# Mutating a minibinder against an FMN reductase

The target is an NAD(P)H-dependent FMN reductase from Xanthomonadaceae.

Target sequence: MTPPLNLALLYGSTREGRFCDIVADWLRGLLAQRRDYAVDAIDPAMLDLPHRHGGAPSVDLVNLQQRIWRADAFVVVTPEYNHGYPAALKHMIDLVASHWHAKPVGFVAYGGLSGGSRAVEQLRQVFSGLHATPVRDGVYFNQAWNRFDSGGRPHDADASEHAARRMLDQLAWYGHALRQARAAWPYPAG

Starting binder sequence: MKKELFKEFAELYHNFLVDRLKEENPGVDPDSKEGAKIIMDYLNGDFESPEAFLAEQFKKNKIKLTTENIVLFYKAIGDKFDEYEKEYQ

Here is the predicted structure of the unmutated complex.
Amino acid sequence: MTPPLNLALLYGSTREGRFCDIVADWLRGLLAQRRDYAVDAIDPAMLDLPHRHGGAPSVDLVNLQQRIWRADAFVVVTPEYNHGYPAALKHMIDLVASHWHAKPVGFVAYGGLSGGSRAVEQLRQVFSGLHATPVRDGVYFNQAWNRFDSGGRPHDADASEHAARRMLDQLAWYGHALRQARAAWPYPAG
Amino acid sequence: MKKELFKEFAELYHNFLVDRLKEENPGVDPDSKEGAKIIMDYLNGDFESPEAFLAEQFKKNKIKLTTENIVLFYKAIGDKFDEYEKEYQ
Repeated sequence: MTPPLNLALLYGSTREGRFCDIVADWLRGLLAQRRDYAVDAIDPAMLDLPHRHGGAPSVDLVNLQQRIWRADAFVVVTPEYNHGYPAALKHMIDLVASHWHAKPVGFVAYGGLSGGSRAVEQLRQVFSGLHATPVRDGVYFNQAWNRFDSGGRPHDADASEHAARRMLDQLAWYGHALRQARAAWPYPAG
Repeated sequence: MKKELFKEFAELYHNFLVDRLKEENPGVDPDSKEGAKIIMDYLNGDFESPEAFLAEQFKKNKIKLTTENIVLFYKAIGDKFDEYEKEYQ
């Protein structure tokens, strides 16, 4: 009866041959089993975004702002690059103004030993600064090179799915609550 | 045949990391316990480098960017460095 949440699924990597596609495709498979999300996959590798803020806007930038505006919730699928998040992800985030406000965000990360946890901790600060609300639980694939079979499924499928369901359930709780709150009165950003 | 090719890619990637070690850590023997630790730290802390290497090798060898091929490449990386880690414990 309640309309599904518009979920913007944000890809963190723009590299050709990126592992991000494998992780994102797996997550999209889990999301397809749910009725509470309508997924918009936003991939900066497929967007022509301006180098600098204030230049002539591209069609892709205008559309990106509308897609973030429509979103009720976000999930970021990201590697950890050099103890942080990829620069292309931050650039995309910084090109969008106030459309993050009063919306929850979840993380699915991958990397080496840390599983992307350092990148996520830094992104939690970024999204908090944008008045978004990171949810407590996330999904972390440490040493990601050994975690997936040739069909793109995690070897530890039950544990990975459980972690994703926990994160997505938390995200849905905040997503419904905050969508209702935004409809009832404007968020006090200052 | 594809399996053997990806083993060759893993060897080339290991050589790339050895070259990096020599430039950043002159005087460290890559075949020592210290050298092995630094090489493993590169691999475990920098997921960006294998992605760039994958893209280059797949392009040069006309290998399609499919989930199966990408997973097999990373499996070869993992296998190579699991053996390397055991050798230099």

Every structure and outcome here is computed rather than measured, so real binding may differ.

## 1. L43I

Q: Is L43I, in the binder's second helix, harmful or helpful to the complex?

A: Neither; it is predicted to be roughly neutral. Leucine and isoleucine both rest against target W145, so branching seems to matter little here, although binder V71 loses contact with target F148. The starting design remains the incumbent.

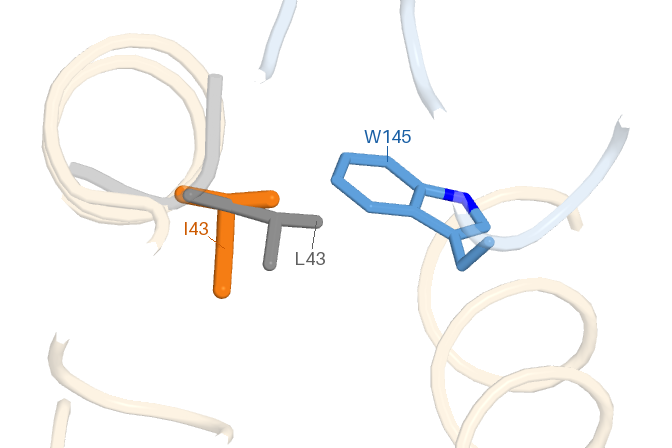
L43I beside target W145, with the old side chain gray, the new one orange and the target residue blue. Only one of the repeated predictions is pictured each time, with dashes for its possible hydrogen bonds; the text goes by what most predictions agree on, which may be fewer bonds.

## 2. K75T

Q: By your best estimate, does K75T, in helix 4, strengthen, weaken or preserve binding?

A: It preserves binding, by this prediction. Lysine only grazes target W145 and N146, while threonine forms a backbone-to-backbone hydrogen bond with W145. Binder N44 also changes how it bonds to target L113. With no net benefit, the mutation is dropped.

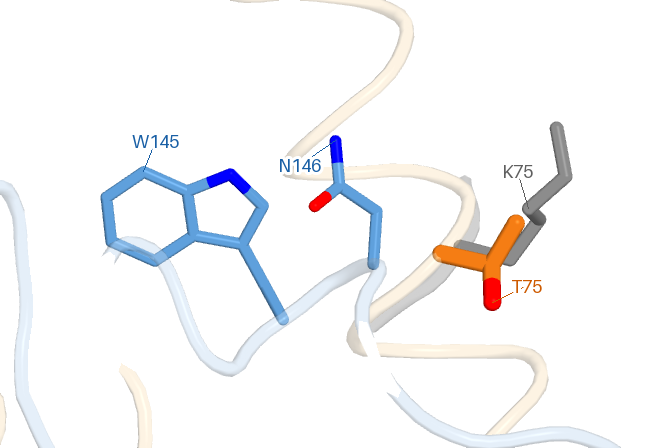
K75T with target W145 and N146.

## 3. L43A

Q: Would you expect L43A to destabilise the complex?

A: No, predicted stability stays about the same. Alanine hardly reaches target W145, and binder V71 again leaves target F148. This suggests that leucine's packing contributes little. The incumbent stands.

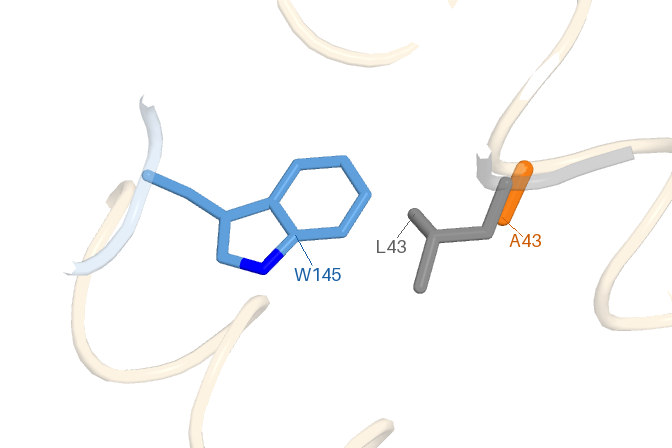
L43A next to target W145.

## 4. E48D

Q: What is the expected affinity change for E48D, in helix 3?

A: A predicted increase. Aspartate keeps glutamate's salt bridge to target R15, packing on Y81 and hydrogen bond to N82. It adds packing against N82 and a backbone hydrogen bond to R15.

In the adjoining binder loop, the G45 backbone now bonds to target R118, and D46 meets target E80 and Y81. The shorter acid may draw this stretch closer while keeping its charge pairing. This variant becomes the incumbent.

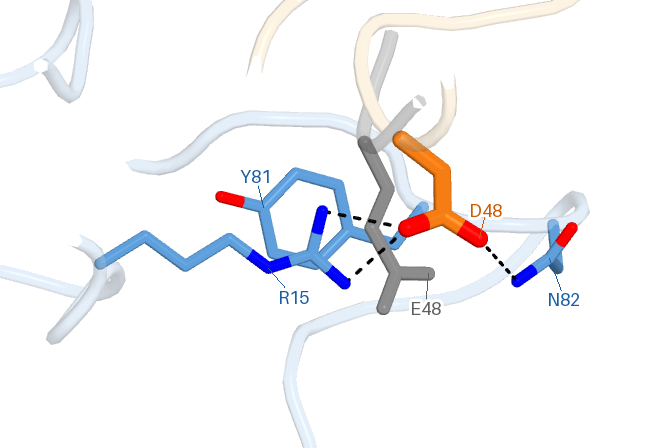
E48D among target R15, Y81 and N82.

## 5. A55E

Q: What is A55E, further along helix 3, likely to do to binding?

A: Nothing much, according to the prediction. Alanine just brushes target E16. Glutamate gains a salt bridge to target R15 but presses its negative charge against E16, and binder D48 loses its backbone bond to R15. These effects plausibly cancel, and A55 stays.

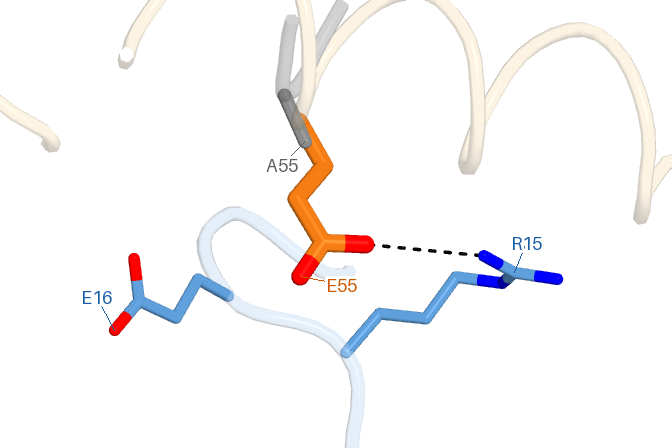
A55E with target R15 and E16.

## 6. L43H

Q: Does L43H help or harm the complex?

A: It is predicted to help. Histidine lies against target W145 just as leucine does, so the contacts alone do not explain the gain. Since leucine, isoleucine and alanine fare alike, histidine's polar aromatic ring may suit the tryptophan in a way aliphatic groups cannot. The incumbent is now L43H/E48D.

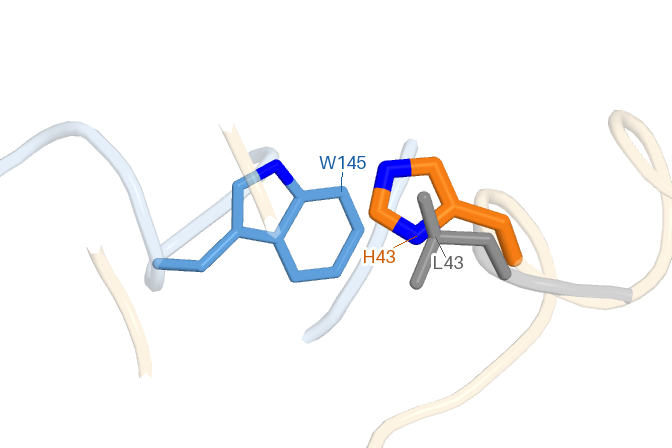
L43H alongside target W145.

## 7. E87K

Q: Would you estimate that E87K, near the end of helix 4, strengthens, weakens or preserves binding?

A: It preserves predicted binding. Neither residue makes lasting contact with the target, which probably explains why reversing the charge goes unnoticed. The incumbent is unchanged.

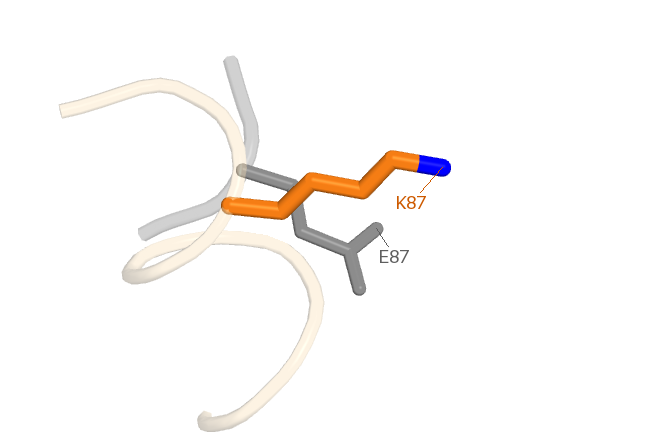
E87K, with no target residue near enough to draw.

## 8. H43A

Q: Would you expect H43A to destabilise the complex?

A: Yes, the modelled complex is greatly destabilised. Alanine gives up nearly all contact with target W145, and new packing between binder F47 and target Y81 does not compensate. Alanine can replace leucine in the starting design but not histidine here, which again suggests a particular role for the ring. H43 stays.

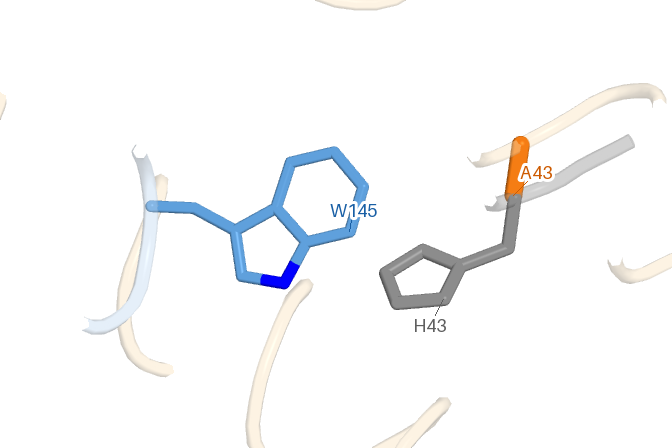
H43A near target W145.

## 9. I70L

Q: What affinity change do you expect for I70L, in helix 4?

A: A predicted decrease. Both isomers sit against target G17 and I22, and the variant even adds contacts, including a hydrogen bond from binder Y74 to the G17 backbone. The contacts do not account for the loss; perhaps isoleucine's shape fits better. The incumbent keeps I70.

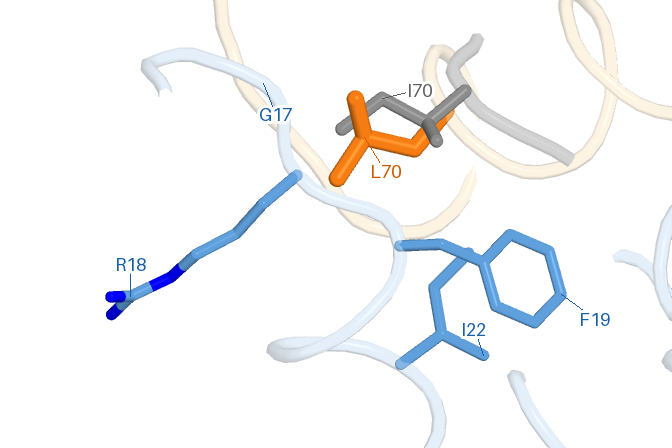
I70L with target G17, R18, F19 and I22.

## 10. D46L

Q: What is D46L, in the loop before helix 3, likely to do to binding?

A: It is predicted to diminish binding sharply. In the incumbent, aspartate only skims target E80, N82 and G112, and leucine skims N82 alone. However, binder D48 loses its hydrogen bond to N82, and binder L54 leaves target G17. The aspartate may help position the loop and the following helix. It is retained.

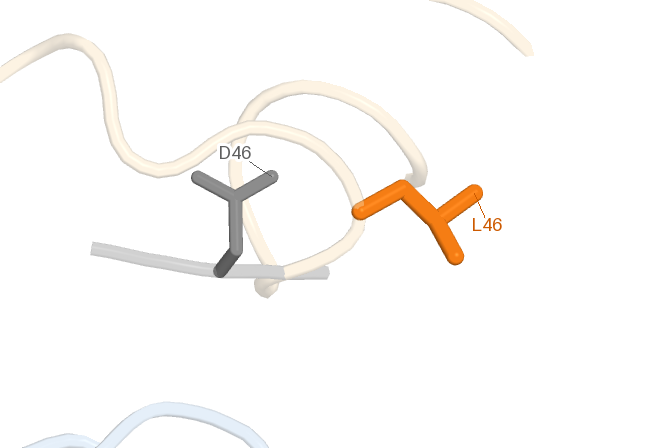
D46L, with the old binder overlaid on the new pose and no target residue close enough to draw.

## 11. D82V

Q: Is D82V, in the binder's fourth helix, harmful or helpful?

A: Neither, by this prediction. Aspartate's faint contact with target N146 disappears, and valine finds no steady partner, suggesting a peripheral position. Contacts gained elsewhere, such as binder P50 with target W145, bring no clear advantage. The incumbent holds.

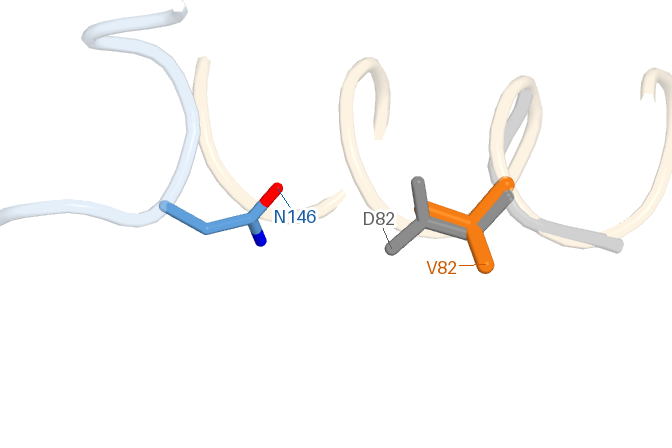
D82V with target N146.

## 12. L54I

Q: What is your best estimate for L54I, in helix 3: stronger, weaker or unchanged binding?

A: Stronger, as computed. Either side chain covers target G17. With isoleucine, binder P50 meets target W145, and binder E51 bonds to target S13 and leans on Y110, while binder L65 and V71 lose target G17 and D149, respectively.

Isoleucine may seat the helix better, though the neutral D82V variant shares some of these gains, so they are an incomplete explanation. L54I joins the incumbent.

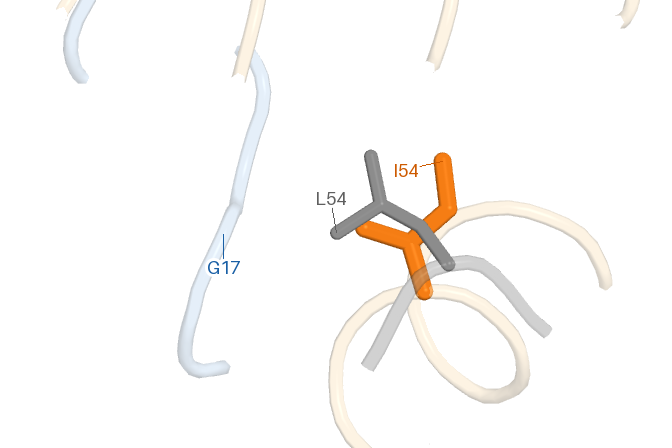
L54I beside target G17.

## 13. N44D

Q: Would you expect N44D, in helix 2, to destabilise the complex?

A: Yes, destabilisation is predicted. Asparagine nestles against target L113, with a hydrogen bond between their backbones, whereas aspartate scarcely touches it. Binder D79 also loses its hydrogen bond to target N146. A charge may be unwelcome beside the nonpolar L113, and N44 stays.

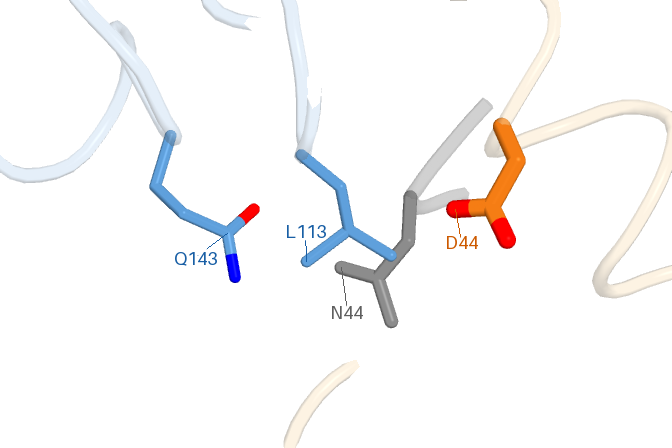
N44D with target L113 and Q143.

## 14. E68H

Q: What is the expected affinity change for E68H, early in helix 4?

A: A computed decrease. Both residues make only glancing contact with target S150, so there is no clear local cause. The cost may be indirect: binder P50 and D79 lose target W145 and N146, respectively, although binder L65 regains target G17. The mutation is discarded.

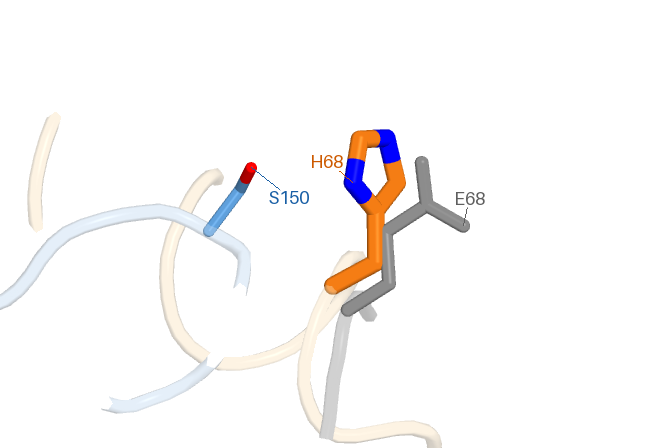
E68H near target S150.

## 15. I77E

Q: What is I77E, also in helix 4, likely to do to binding?

A: It is expected to diminish binding greatly. Isoleucine presses on target W145, while glutamate holds no steady contact. Binder P50 also leaves W145, and binder E51 loses hydrogen bonds to target S13 and Y110. A charge probably disrupts the nonpolar packing around the tryptophan. I77 remains.

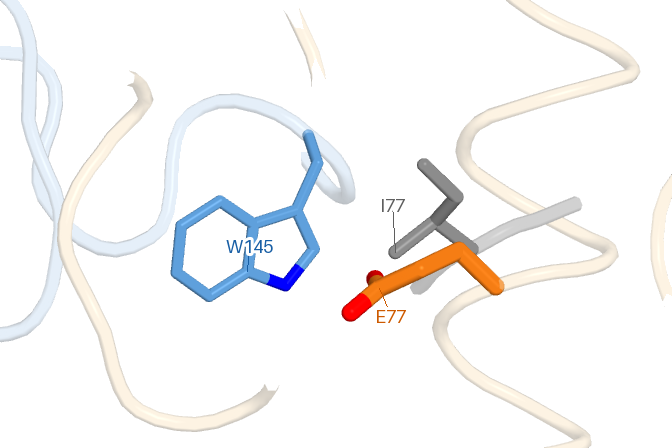
I77E with target W145.

## 16. L65K

Q: Is L65K, in the loop before helix 4, harmful or helpful to the complex?

A: Helpful, as modelled. Lysine keeps leucine's packing against target E16 and adds a salt bridge to it, the likely source of the gain. Target F19 trades binder F47 for I70, and binder Y74 loses its bond to the target G17 backbone. This variant becomes the incumbent.

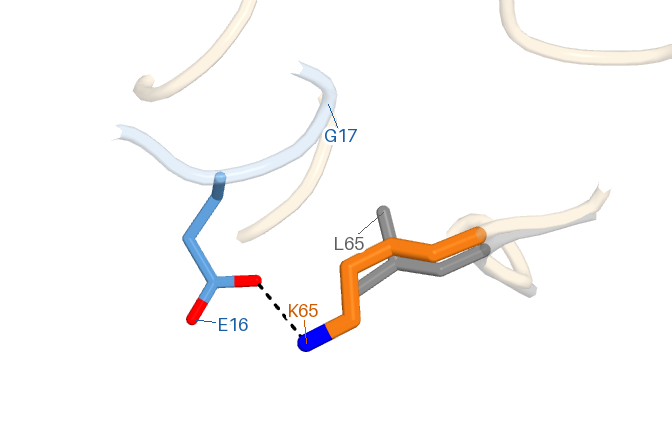
L65K with target E16 and G17.

## What this target wants

The best design is L43H/E48D/L54I/L65K. It is predicted to bind far better than the start, and its interface is modelled with confidence.

Final sequence: MKKELFKEFAELYHNFLVDRLKEENPGVDPDSKEGAKIIMDYHNGDFDSPEAFIAEQFKKNKIKKTTENIVLFYKAIGDKFDEYEKEYQ

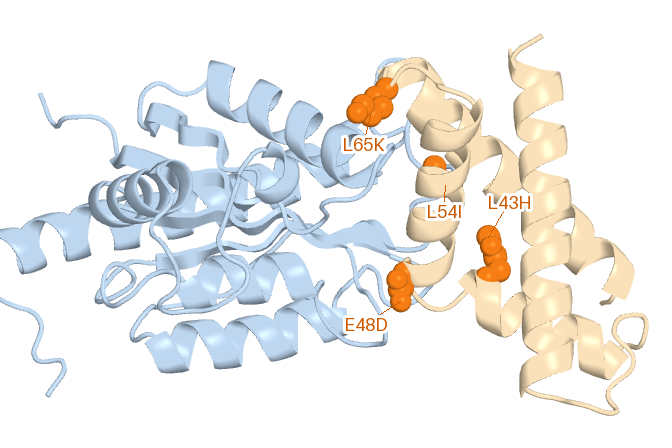
The whole final complex, with the target pale blue, the binder pale orange and the L43H/E48D/L54I/L65K side chains as orange spheres.

The predictions favor surrounding target W145 with rings and nonpolar side chains. Histidine at binder position 43 and isoleucine at 77 beat the alternatives tried, while binder F47, P50 and Y74 also touch W145 but remain untested. Near target G17, isoleucine is preferred to leucine at both 54 and 70.

For the target's polar loops, they favor a short acid at binder 48, facing target R15 and N82, and lysine at 65, facing target E16. They also favor keeping binder N44 against target L113 and binder D46 beside target E80, Y81 and N82. Binder E51, never mutated, supplies hydrogen bonds to target S13, Y81 and Y110.

They argue against an acid at binder 44 or 77, leucine at 46, histidine at 68 and trimming H43 to alanine. An added salt bridge may also bring no predicted gain when, as at 55, it puts like charges side by side.